The target is FliS from Rhodospirillaceae, a member of a chaperone family that binds flagellin before its export. The site considered here is a helical surface that mixes nonpolar, polar and charged side chains.

Target sequence: MTNVAKALQAYGVARRAQPPLKVLVEVYDAVLTQVARAKVARVENRREDEFKCLSKATNILTEMDANLNRRDPDALAMTETLSRYYQTVIVQAHTAFRTKGDAGLDRYSSVHRQVLVMRDAWANLAGEPPLTAQEPHQEAVAG

Starting minibinder: MYEEMKKQFRKVAKGFLTEEQIEEFERLIDAAEKGEASPEDEEMIRMNLEIIEQLYKAQAKKKK

Predicted starting complex, target first:
């Protein structure tokens, strides 16, 4: 079994061919959108909206973790790595929320940039274009 | 050590990411080398590299 198949099996997509990696990419896009929105809300001093966007992003990551296929022994190593990654991203998003000033904004940017790297890796496997070729999301969050 | 990390990242990422994305991530690694990144940033950089290396090996095995 190939390592690509192991990645797909971590989400149960190797079951017949389908559930499409496009859905996974769309879920990552939602995380990126909410992180970017949380940063914008912080810049505009809209702390309730910031928390709502943060909560949406971390809820999505929690569901991604919960949807990992832990029943396939061939995928367990990848599943554990992805679970650790999702939990780490959740912690860092909360850290951004709790960290004041420019350091908090920088934390949001770092989280967004690093999640985007993962999103574009999955998009490549799905045959979809990278997000940076489609939208200036990365530049606004990084800047 | 950071130079080897950038070299490895570029090697494994160029099949997945645009040159702009690779350069941007290399700037993150540079910031970590200069002590300008938090330990949390360094942790996330390493995890991204780890996961993308696994995906690269899967893709490279299929072609080579």
């Amino acid at each position: 079994m190939t390592n690509v198949a192991k990645a797909l099996q971590a989400y149960g997509v190797a079951r017949r061919a389908q559930p499409p990696l496009k859905v996974l990419v769309e879920v990552y896009d939602a995380v990126l959108t909410q992180v970017a929105r949380a940063k914008v809300a912080r810049v505009e001093n809209r702390r309730e909206d910031e928390f709502k966007c943060l909560s949406k992003a971390t809820n999505i990551l929690t569901e991604m973790d919960a949807n990992l296929n832990r029943r396939d022994p061939d995928a367990l190593a990848m599943t554990e790595t992805l679970s650790r990654y999702y939990q780490t991203v959740i912690v860092q998003a909360h850290t951004a929320f709790r960290t004041k000033g420019d350091a908090g904004l920088d934390r949001y940017s770092s989280v967004h940039r690093q999640v985007l790297v993962m999103r574009d890796a999955w998009a490549n496997l799905a045959g979809e274009p990278p997000l940076t070729a489609q939208e200036p999301h990365q530049e606004a969050v990084a800047g | 050590m950071y130079e080897e990390m950038k070299k490895q990242f570029r090697k494994v990422a160029k099949g997945f990411l645009t040159e702009e994305q690779i350069e941007e991530f290399e700037r993150l690694i540079d910031a970590a080398e200069k002590g300008e990144a938090s330990p949390e940033d360094e942790e996330m950089i390493r995890m991204n590299l780890e996961i993308i290396e696994q995906l690269y090996k899967a893709q490279a095995k299929k072609k080579k």

All structures and binding outcomes below are computational predictions, and none has been measured. Every change is made to the binder and judged against the current lead, the best design so far, which at first is the starting sequence.

## Round 1: Positions 24, 43 and 59

Glu24 changes to Tyr in the binder's second helix, and Glu43 to Pro and Gln59 to Tyr in its third. The starting design has no reliable docking arrangement, so the old residues have no assignable partners.

The variant looks like a worse binder in the prediction. Its placement is also uncertain. Proline may disturb the helix, but its effect cannot be separated from that of the tyrosines.

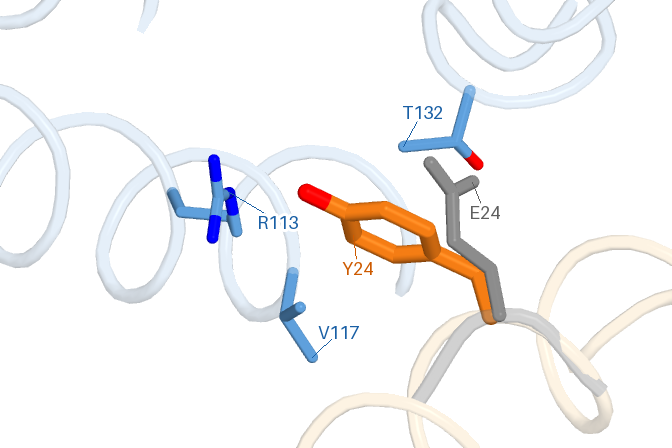
Glu24 to Tyr near target Arg113, Val117 and Thr132, with the old binder overlaid on the new pose (old side chain gray, new orange, target blue). Throughout, dashed lines are the polar contacts of just the one model drawn; the text follows the consensus of the predictions, so the two can differ.

## Round 2: Positions 15, 16 and 55

Gly15 to Thr and Phe16 to Asn alter a loop, while Leu55 to Ile alters the third helix. None has an established contact.

Introduced into the current lead, these changes produce a predicted loss in binding. No dependable pose emerges to explain it, though replacing glycine can restrict how a loop turns.

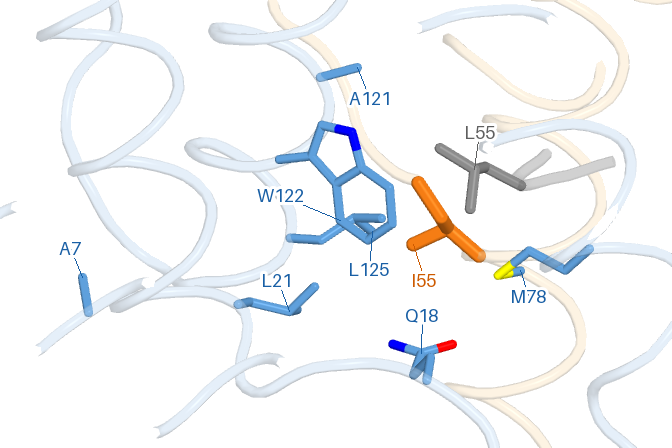
Leu55 to Ile, with target Met78, Trp122 and Leu125 among the residues drawn.

## Round 3: Positions 43 and 54

Glu43 to Ala and Gln54 to Ala shorten polar side chains of the third helix whose partners are unknown.

The binder's modelled hold on the target is essentially unchanged. Docking remains unresolved, so this says little about what either position could contribute in a settled complex.

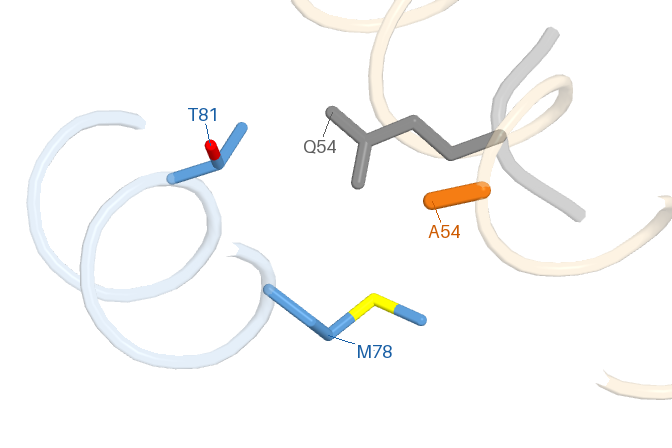
Gln54 to Ala beside target Met78 and Thr81.

## Round 4: Positions 44 and 48

Met44 changes to Lys and Asn48 to Leu, a turn apart on the third helix. Neither has a defined partner yet.

The variant probably binds worse, according to the calculation. One position gains a charge and the other loses its hydrogen-bonding amide, but without a trustworthy pose the cause stays open.

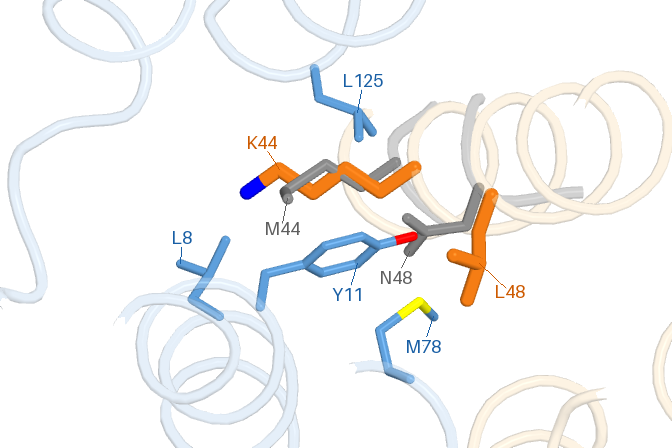
Met44 to Lys and Asn48 to Leu, with the old binder overlaid on the new pose and target Leu8, Tyr11, Met78 and Leu125 drawn.

## Round 5: Positions 21 and 24

In the second helix, Gln21 changes to Asn and Glu24 to Gln, again with no known contacts to lose.

The predicted binding looks neither better nor worse. Asn21 hydrogen-bonds to target Asp120, and Gln24 grazes target Arg113, Leu116 and Thr132. These contacts do not displace the current lead.

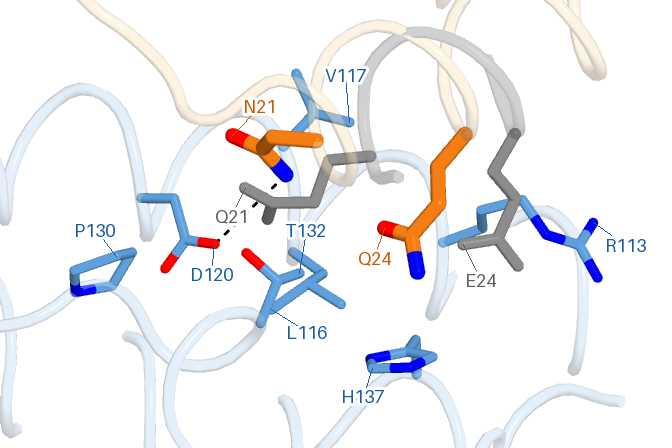
Gln21 to Asn and Glu24 to Gln near target Arg113, Leu116, Asp120 and Thr132.

## Round 6: Positions 16 and 51

Phe16 to Trp enlarges a loop residue, and Ile51 to Thr makes a third-helix residue smaller and more polar. Their original partners are undetermined.

Together they produce a computed loss in binding. The variant has no settled pose, so added bulk and lost nonpolar surface both remain possible causes.

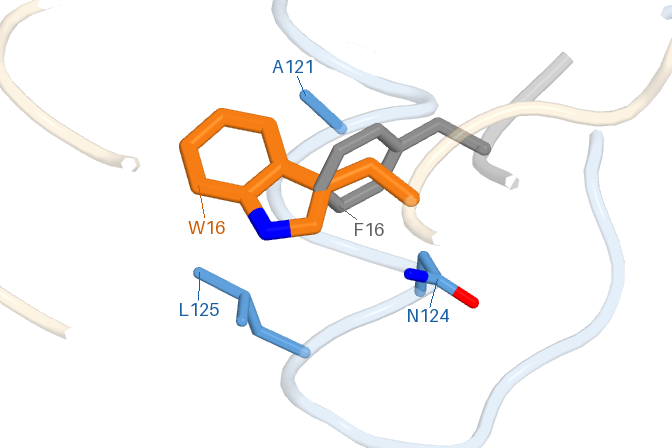
Phe16 to Trp beside target Ala121, Asn124 and Leu125.

## Round 7: Positions 24 and 43

Glu24 changes to Asp and Glu43 to Tyr. Neither glutamate can be assigned a contact in the current lead.

The predicted hold stays about the same. Asp24 only brushes target Arg113, while Tyr43 rests against target Thr88. The ring finds a surface without evident benefit, and the starting design remains the lead.

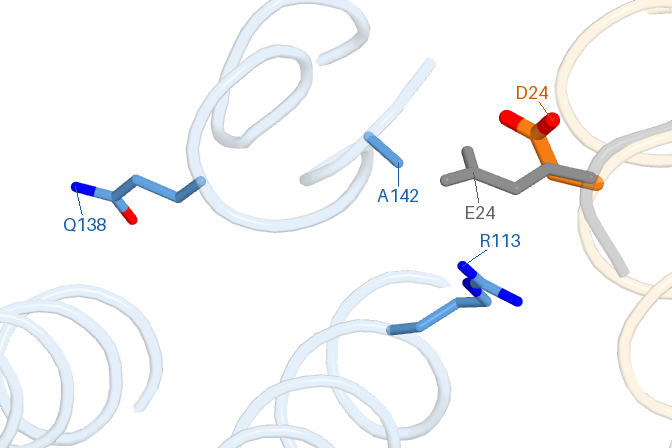
Glu24 to Asp, with target Arg113, Gln138 and Ala142.

## Round 8: Positions 25 and 40

Phe25 changes to Gln in the second helix, and Glu40 to Asp near the start of the third. Both old residues lack defined partners.

This variant is predicted to bind far better and becomes the current lead. Gln25 hydrogen-bonds to target Gln114 and lies against Val117. Asp40 forms a salt bridge with target Arg107 and meets Gln92 through packing and a backbone hydrogen bond. Such directional interactions plausibly fix the helices in place, although the credit belongs to the pair.

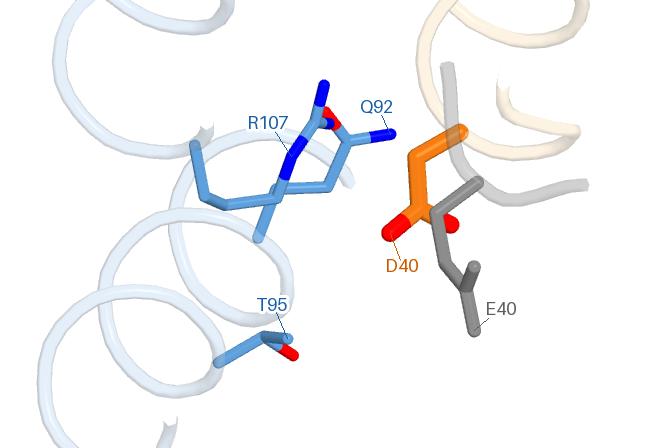
Glu40 to Asp, with target Gln92, Thr95 and Arg107.

## Round 9: Positions 25 and 45

Gln25 to Phe replaces the residue that bonds to target Gln114 and touches Val117. Ile45 to Leu alters a third-helix residue that just reaches Gln114.

The variant looks like a far worse binder in the model. Phe25 still covers Val117, but its ring cannot make the hydrogen bond. Leu45 gains packing and a backbone hydrogen bond with Gln114, while binder Phe16 loses target Leu125 and binder Glu43 shifts from Thr88 and Gln92 to Arg84. Losing the amide at 25 may unsettle the wider interface, though Leu45 could contribute.

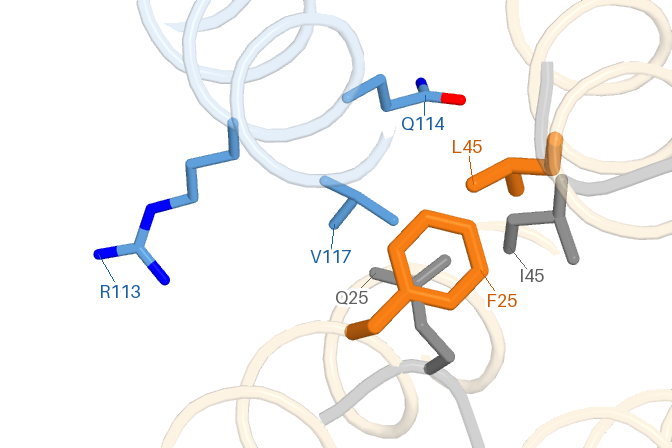
Gln25 to Phe and Ile45 to Leu near target Arg113, Gln114 and Val117.

## Round 10: Positions 25, 43 and 52

Gln25 to Phe now accompanies Glu43 to Leu and Ile52 to Val. Glu43 touches target Thr88 and hydrogen-bonds to Gln92, while Ile52 sits against target Met118 and Ala121.

The changes produce a large predicted loss, and the pose becomes unreliable. The repeated decline with Phe25 suggests that glutamine matters, but this variant also removes a polar group at 43 and trims the packing side chain at 52.

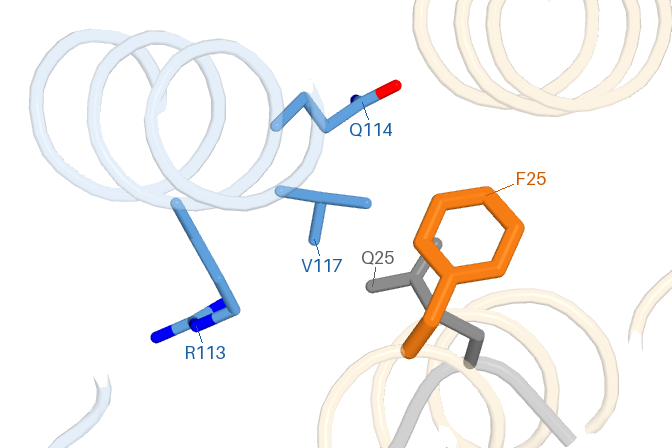
Gln25 to Phe beside target Arg113, Gln114 and Val117.

## Round 11: Positions 17 and 47

Leu17 changes to Phe and Met47 to Lys. From the loop, Leu17 contacts target Val117 and Asp120; from the third helix, Met47 lies across target Arg84, Tyr85 and Thr88.

The modelled hold loosens sharply, leaving no clear docking arrangement. A rigid ring may fit poorly at 17, and lysine at 47 would bring positive charge close to Arg84.

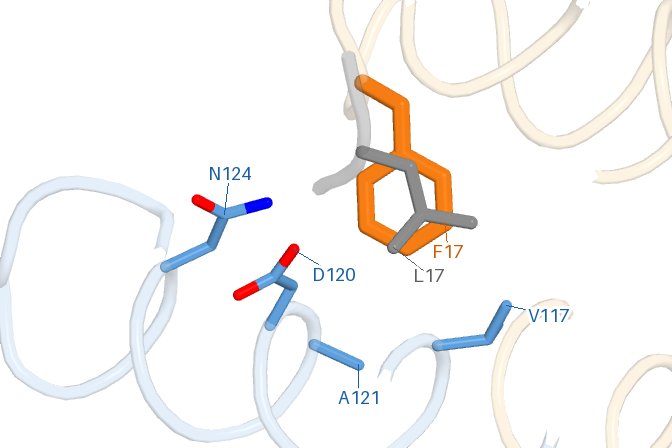
Leu17 to Phe, with target Val117, Asp120, Ala121 and Asn124.

## Round 12: Positions 24, 43 and 50

The changes are Glu24 to Asn, Glu43 to Lys and Glu50 to Lys. Glu24 pairs with target Arg113, Glu43 meets Thr88 and Gln92, and Glu50 pairs with Arg84 while hydrogen-bonding to Thr81.

The calculation suggests much weaker binding. Asn24 has no persistent partner, and the lysines retain only packing, Lys43 on Thr88 and Lys50 on Thr81. Binder residues 16, 17 and 54 also lose contacts. The likely problem is charge, since the target's arginines lose acidic partners and the binder turns more positive.

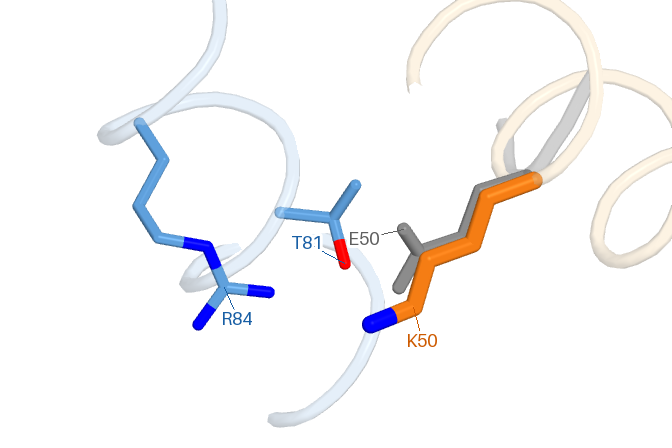
Glu50 to Lys beside target Thr81 and Arg84.

## Round 13: Positions 17 and 51

Leu17 to Phe is paired with Ile51 to Lys. Leu17 touches target Val117 and Asp120, and Ile51 nestles among target Thr81, Leu82, Tyr85 and Met118.

The variant looks far worse as a predicted binder and cannot be placed reliably. Burying a charge in that largely nonpolar pocket would be costly. Phe17 also featured in round 11, however, so lysine cannot take all the blame.

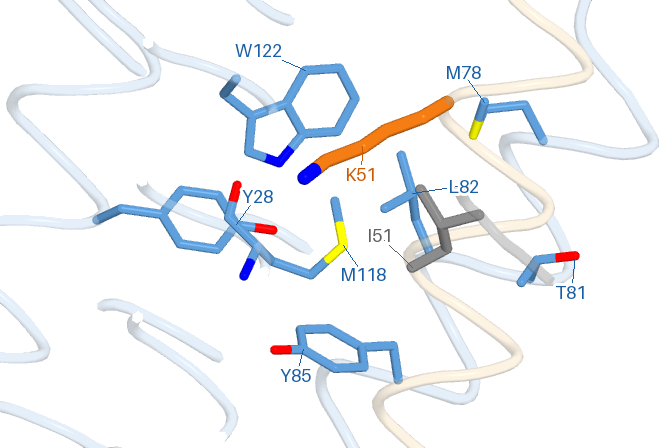
Ile51 to Lys, with the variant overlaid on the earlier pose among target Thr81, Leu82, Tyr85 and Met118.

## Round 14: Positions 16 and 52

Phe16 changes to Leu and Ile52 to Leu. Phe16 rests on target Ala121, Asn124 and Leu125, and Ile52 on Met118 and Ala121.

The pair produces a predicted gain in binding and is carried forward. Leu16 keeps Leu125 and Leu52 keeps Met118. Binder Ile51 now reaches target Trp122 and binder Gln54 reaches Ala77, although binder Asp41 loses its salt bridge to Arg107 and Met47 leaves Thr88. The leucines touch less themselves, but may let the third helix seat better.

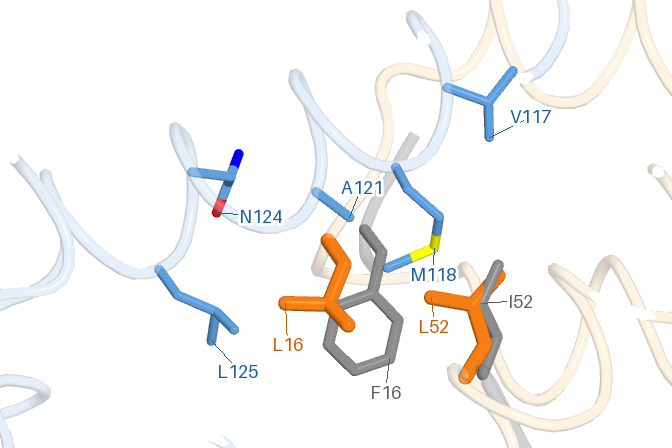
Phe16 to Leu and Ile52 to Leu near target Met118, Ala121, Asn124 and Leu125.

## Round 15: Positions 17 and 21

Leu17 changes to Lys and Gln21 to Asn. Leu17 covers target Val117, Asp120 and Ala121, while Gln21 hydrogen-bonds to Asp120.

The computed hold weakens greatly, and no convincing pose remains. Lysine might seem a good partner for Asp120, but it probably suits the neighbouring valine and alanine poorly. Asn21 reached Asp120 in round 5, which casts more suspicion on Lys17 without isolating it.

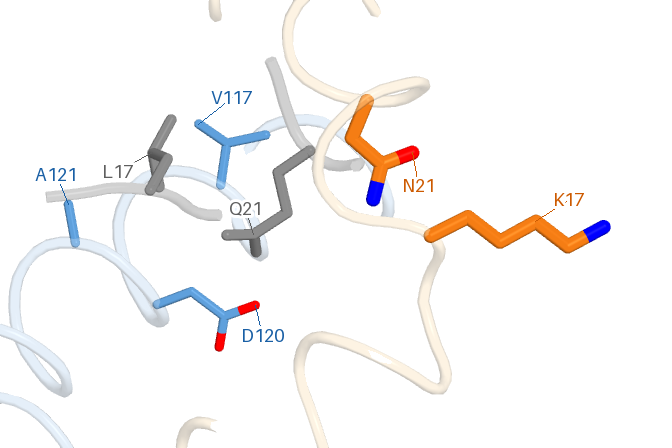
Gln21 to Asn and Leu17 to Lys, with the variant overlaid on the earlier pose beside target Val117, Asp120 and Ala121.

## Round 16: Positions 38, 41 and 43

Ser38 changes to His in a loop, with Asp41 to Glu and Glu43 to Thr in the third helix. Ser38 skims target Ser110. Asp41 hydrogen-bonds to Ser110 and Gln114 and pairs with Arg113, while Glu43 contacts Thr88 and Gln92.

The variant probably binds better, by the prediction, and becomes the current lead. Glu41 keeps those polar partners and adds packing against Ser110 and Gln114, and binder Met47 regains Thr88. His38 only grazes Arg107 and Ser110, and Thr43 only grazes Thr88 and Gln92. The longer acid is a plausible source of the gain, though untested alone.

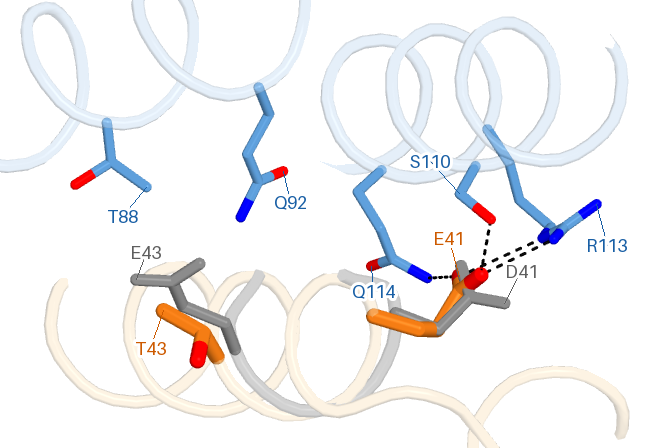
Asp41 to Glu and Glu43 to Thr, with target Thr88, Gln92, Ser110, Arg113 and Gln114.

## Round 17: Positions 15, 17 and 50

The changes are Gly15 to Leu, Leu17 to His and Glu50 to Leu. Gly15 lightly touches target Asn124, Leu17 covers Val117, Asp120 and Ala121, and Glu50 bonds to Thr81 and Arg84.

The variant looks like a weaker binder in the model. Leu15 adds no new partner. His17 keeps Val117 and Ala121 and hydrogen-bonds to the Val117 backbone, but Leu50 only brushes Thr81, and binder Met47 leaves Thr88. The new bond apparently does not repay the polar interactions lost at 50.

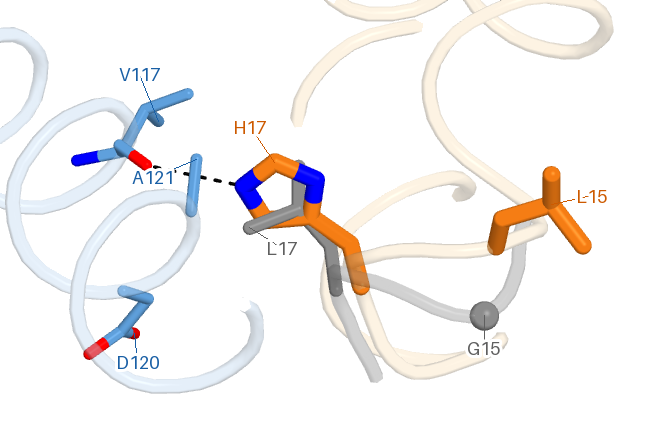
Leu17 to His and Gly15 to Leu near target Val117, Asp120 and Ala121.

## Round 18: Positions 28, 38 and 55

Leu28 changes to Met in the second helix, along with His38 to Phe and Leu55 to Tyr. Leu28 makes slight contact with target Arg113 and Gln114, as His38 does with Arg107 and Ser110. Leu55 fits against target Met78, Trp122 and Leu125.

These changes produce a steep predicted loss and an uncertain pose. Tyr55 is the likeliest cause, since it puts a larger ring and a hydroxyl into a nonpolar patch, but the other changes may share responsibility.

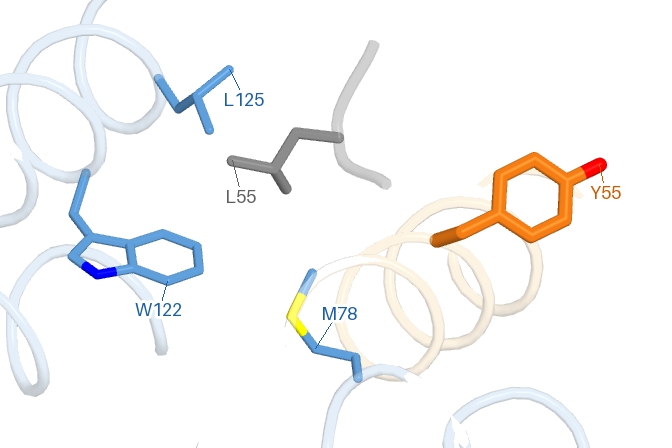
Leu55 to Tyr, with the variant overlaid on the earlier pose beside target Met78, Trp122 and Leu125.

## Round 19: Positions 45, 54 and 63

Ile45 to Tyr, Gln54 to Leu and Lys63 to Tyr all alter the third helix. Ile45 grazes target Gln114, and Lys63 has no lasting contact. Gln54 lies against target Ala77 and Met78, hydrogen-bonding to Thr81 and the Met78 backbone.

The predicted hold loosens. The tyrosines find no new partners, and Leu54 packs against Ala77, Met78 and Thr81 without hydrogen bonds. Losing those bonds is the likely cost, even though binder Gln21 gains one to target Thr132.

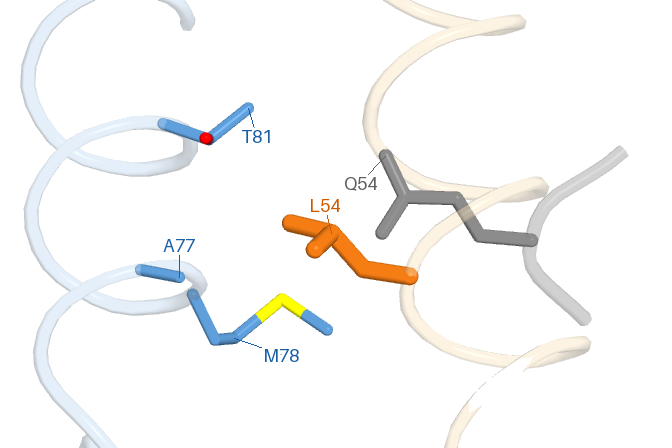
Gln54 to Leu beside target Ala77, Met78 and Thr81.

## What the target asks of a binder

The best design comes from round 16 and has a well-defined modelled interface, with far better predicted binding than the start. It carries Leu16, Gln25, His38, Asp40, Glu41, Thr43 and Leu52.

Final sequence: MYEEMKKQFRKVAKGLLTEEQIEEQERLIDAAEKGEAHPDEETMIRMNLEILEQLYKAQAKKKK

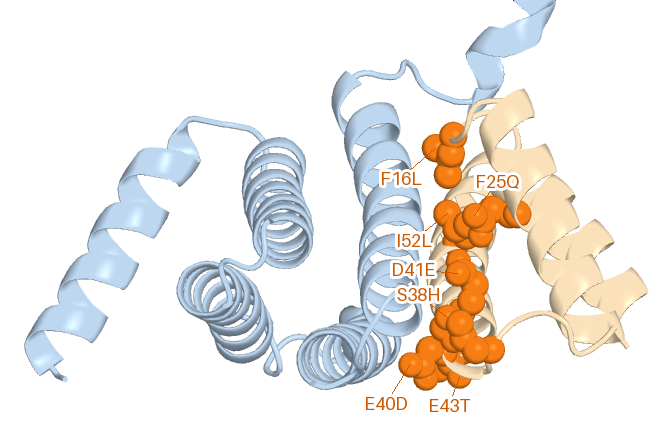
The final complex, with the target pale blue, the binder pale orange and side chains that differ from the start as orange spheres.

The predictions favor a nonpolar core built on the binder's third helix. Ile51, Leu52 and Leu55 cover the target patch formed by Met78, Leu82, Tyr85, Met118, Trp122 and Leu125, while Met44 and Met47 flank target Tyr85. Loop residues Leu16 and Leu17 extend the packing over target Leu125, Val117 and Ala121.

Around this core, they favor acids at binder positions 24, 40, 41 and 50, facing target Arg113, Arg107, Arg113 and Arg84 respectively. Amides supply hydrogen bonds: binder Gln21 to target Asp120, Gln25 to Gln114, Asn48 to Tyr85 and Gln114, and Gln54 to Thr81 and the Met78 backbone.

Because changes were made in groups, the cautions are inferences. The predictions disfavor variants with lysine at 17, 47, 50 or 51, with aromatic rings at 17, 25 or 55, or with leucine replacing the polar groups at 50 and 54.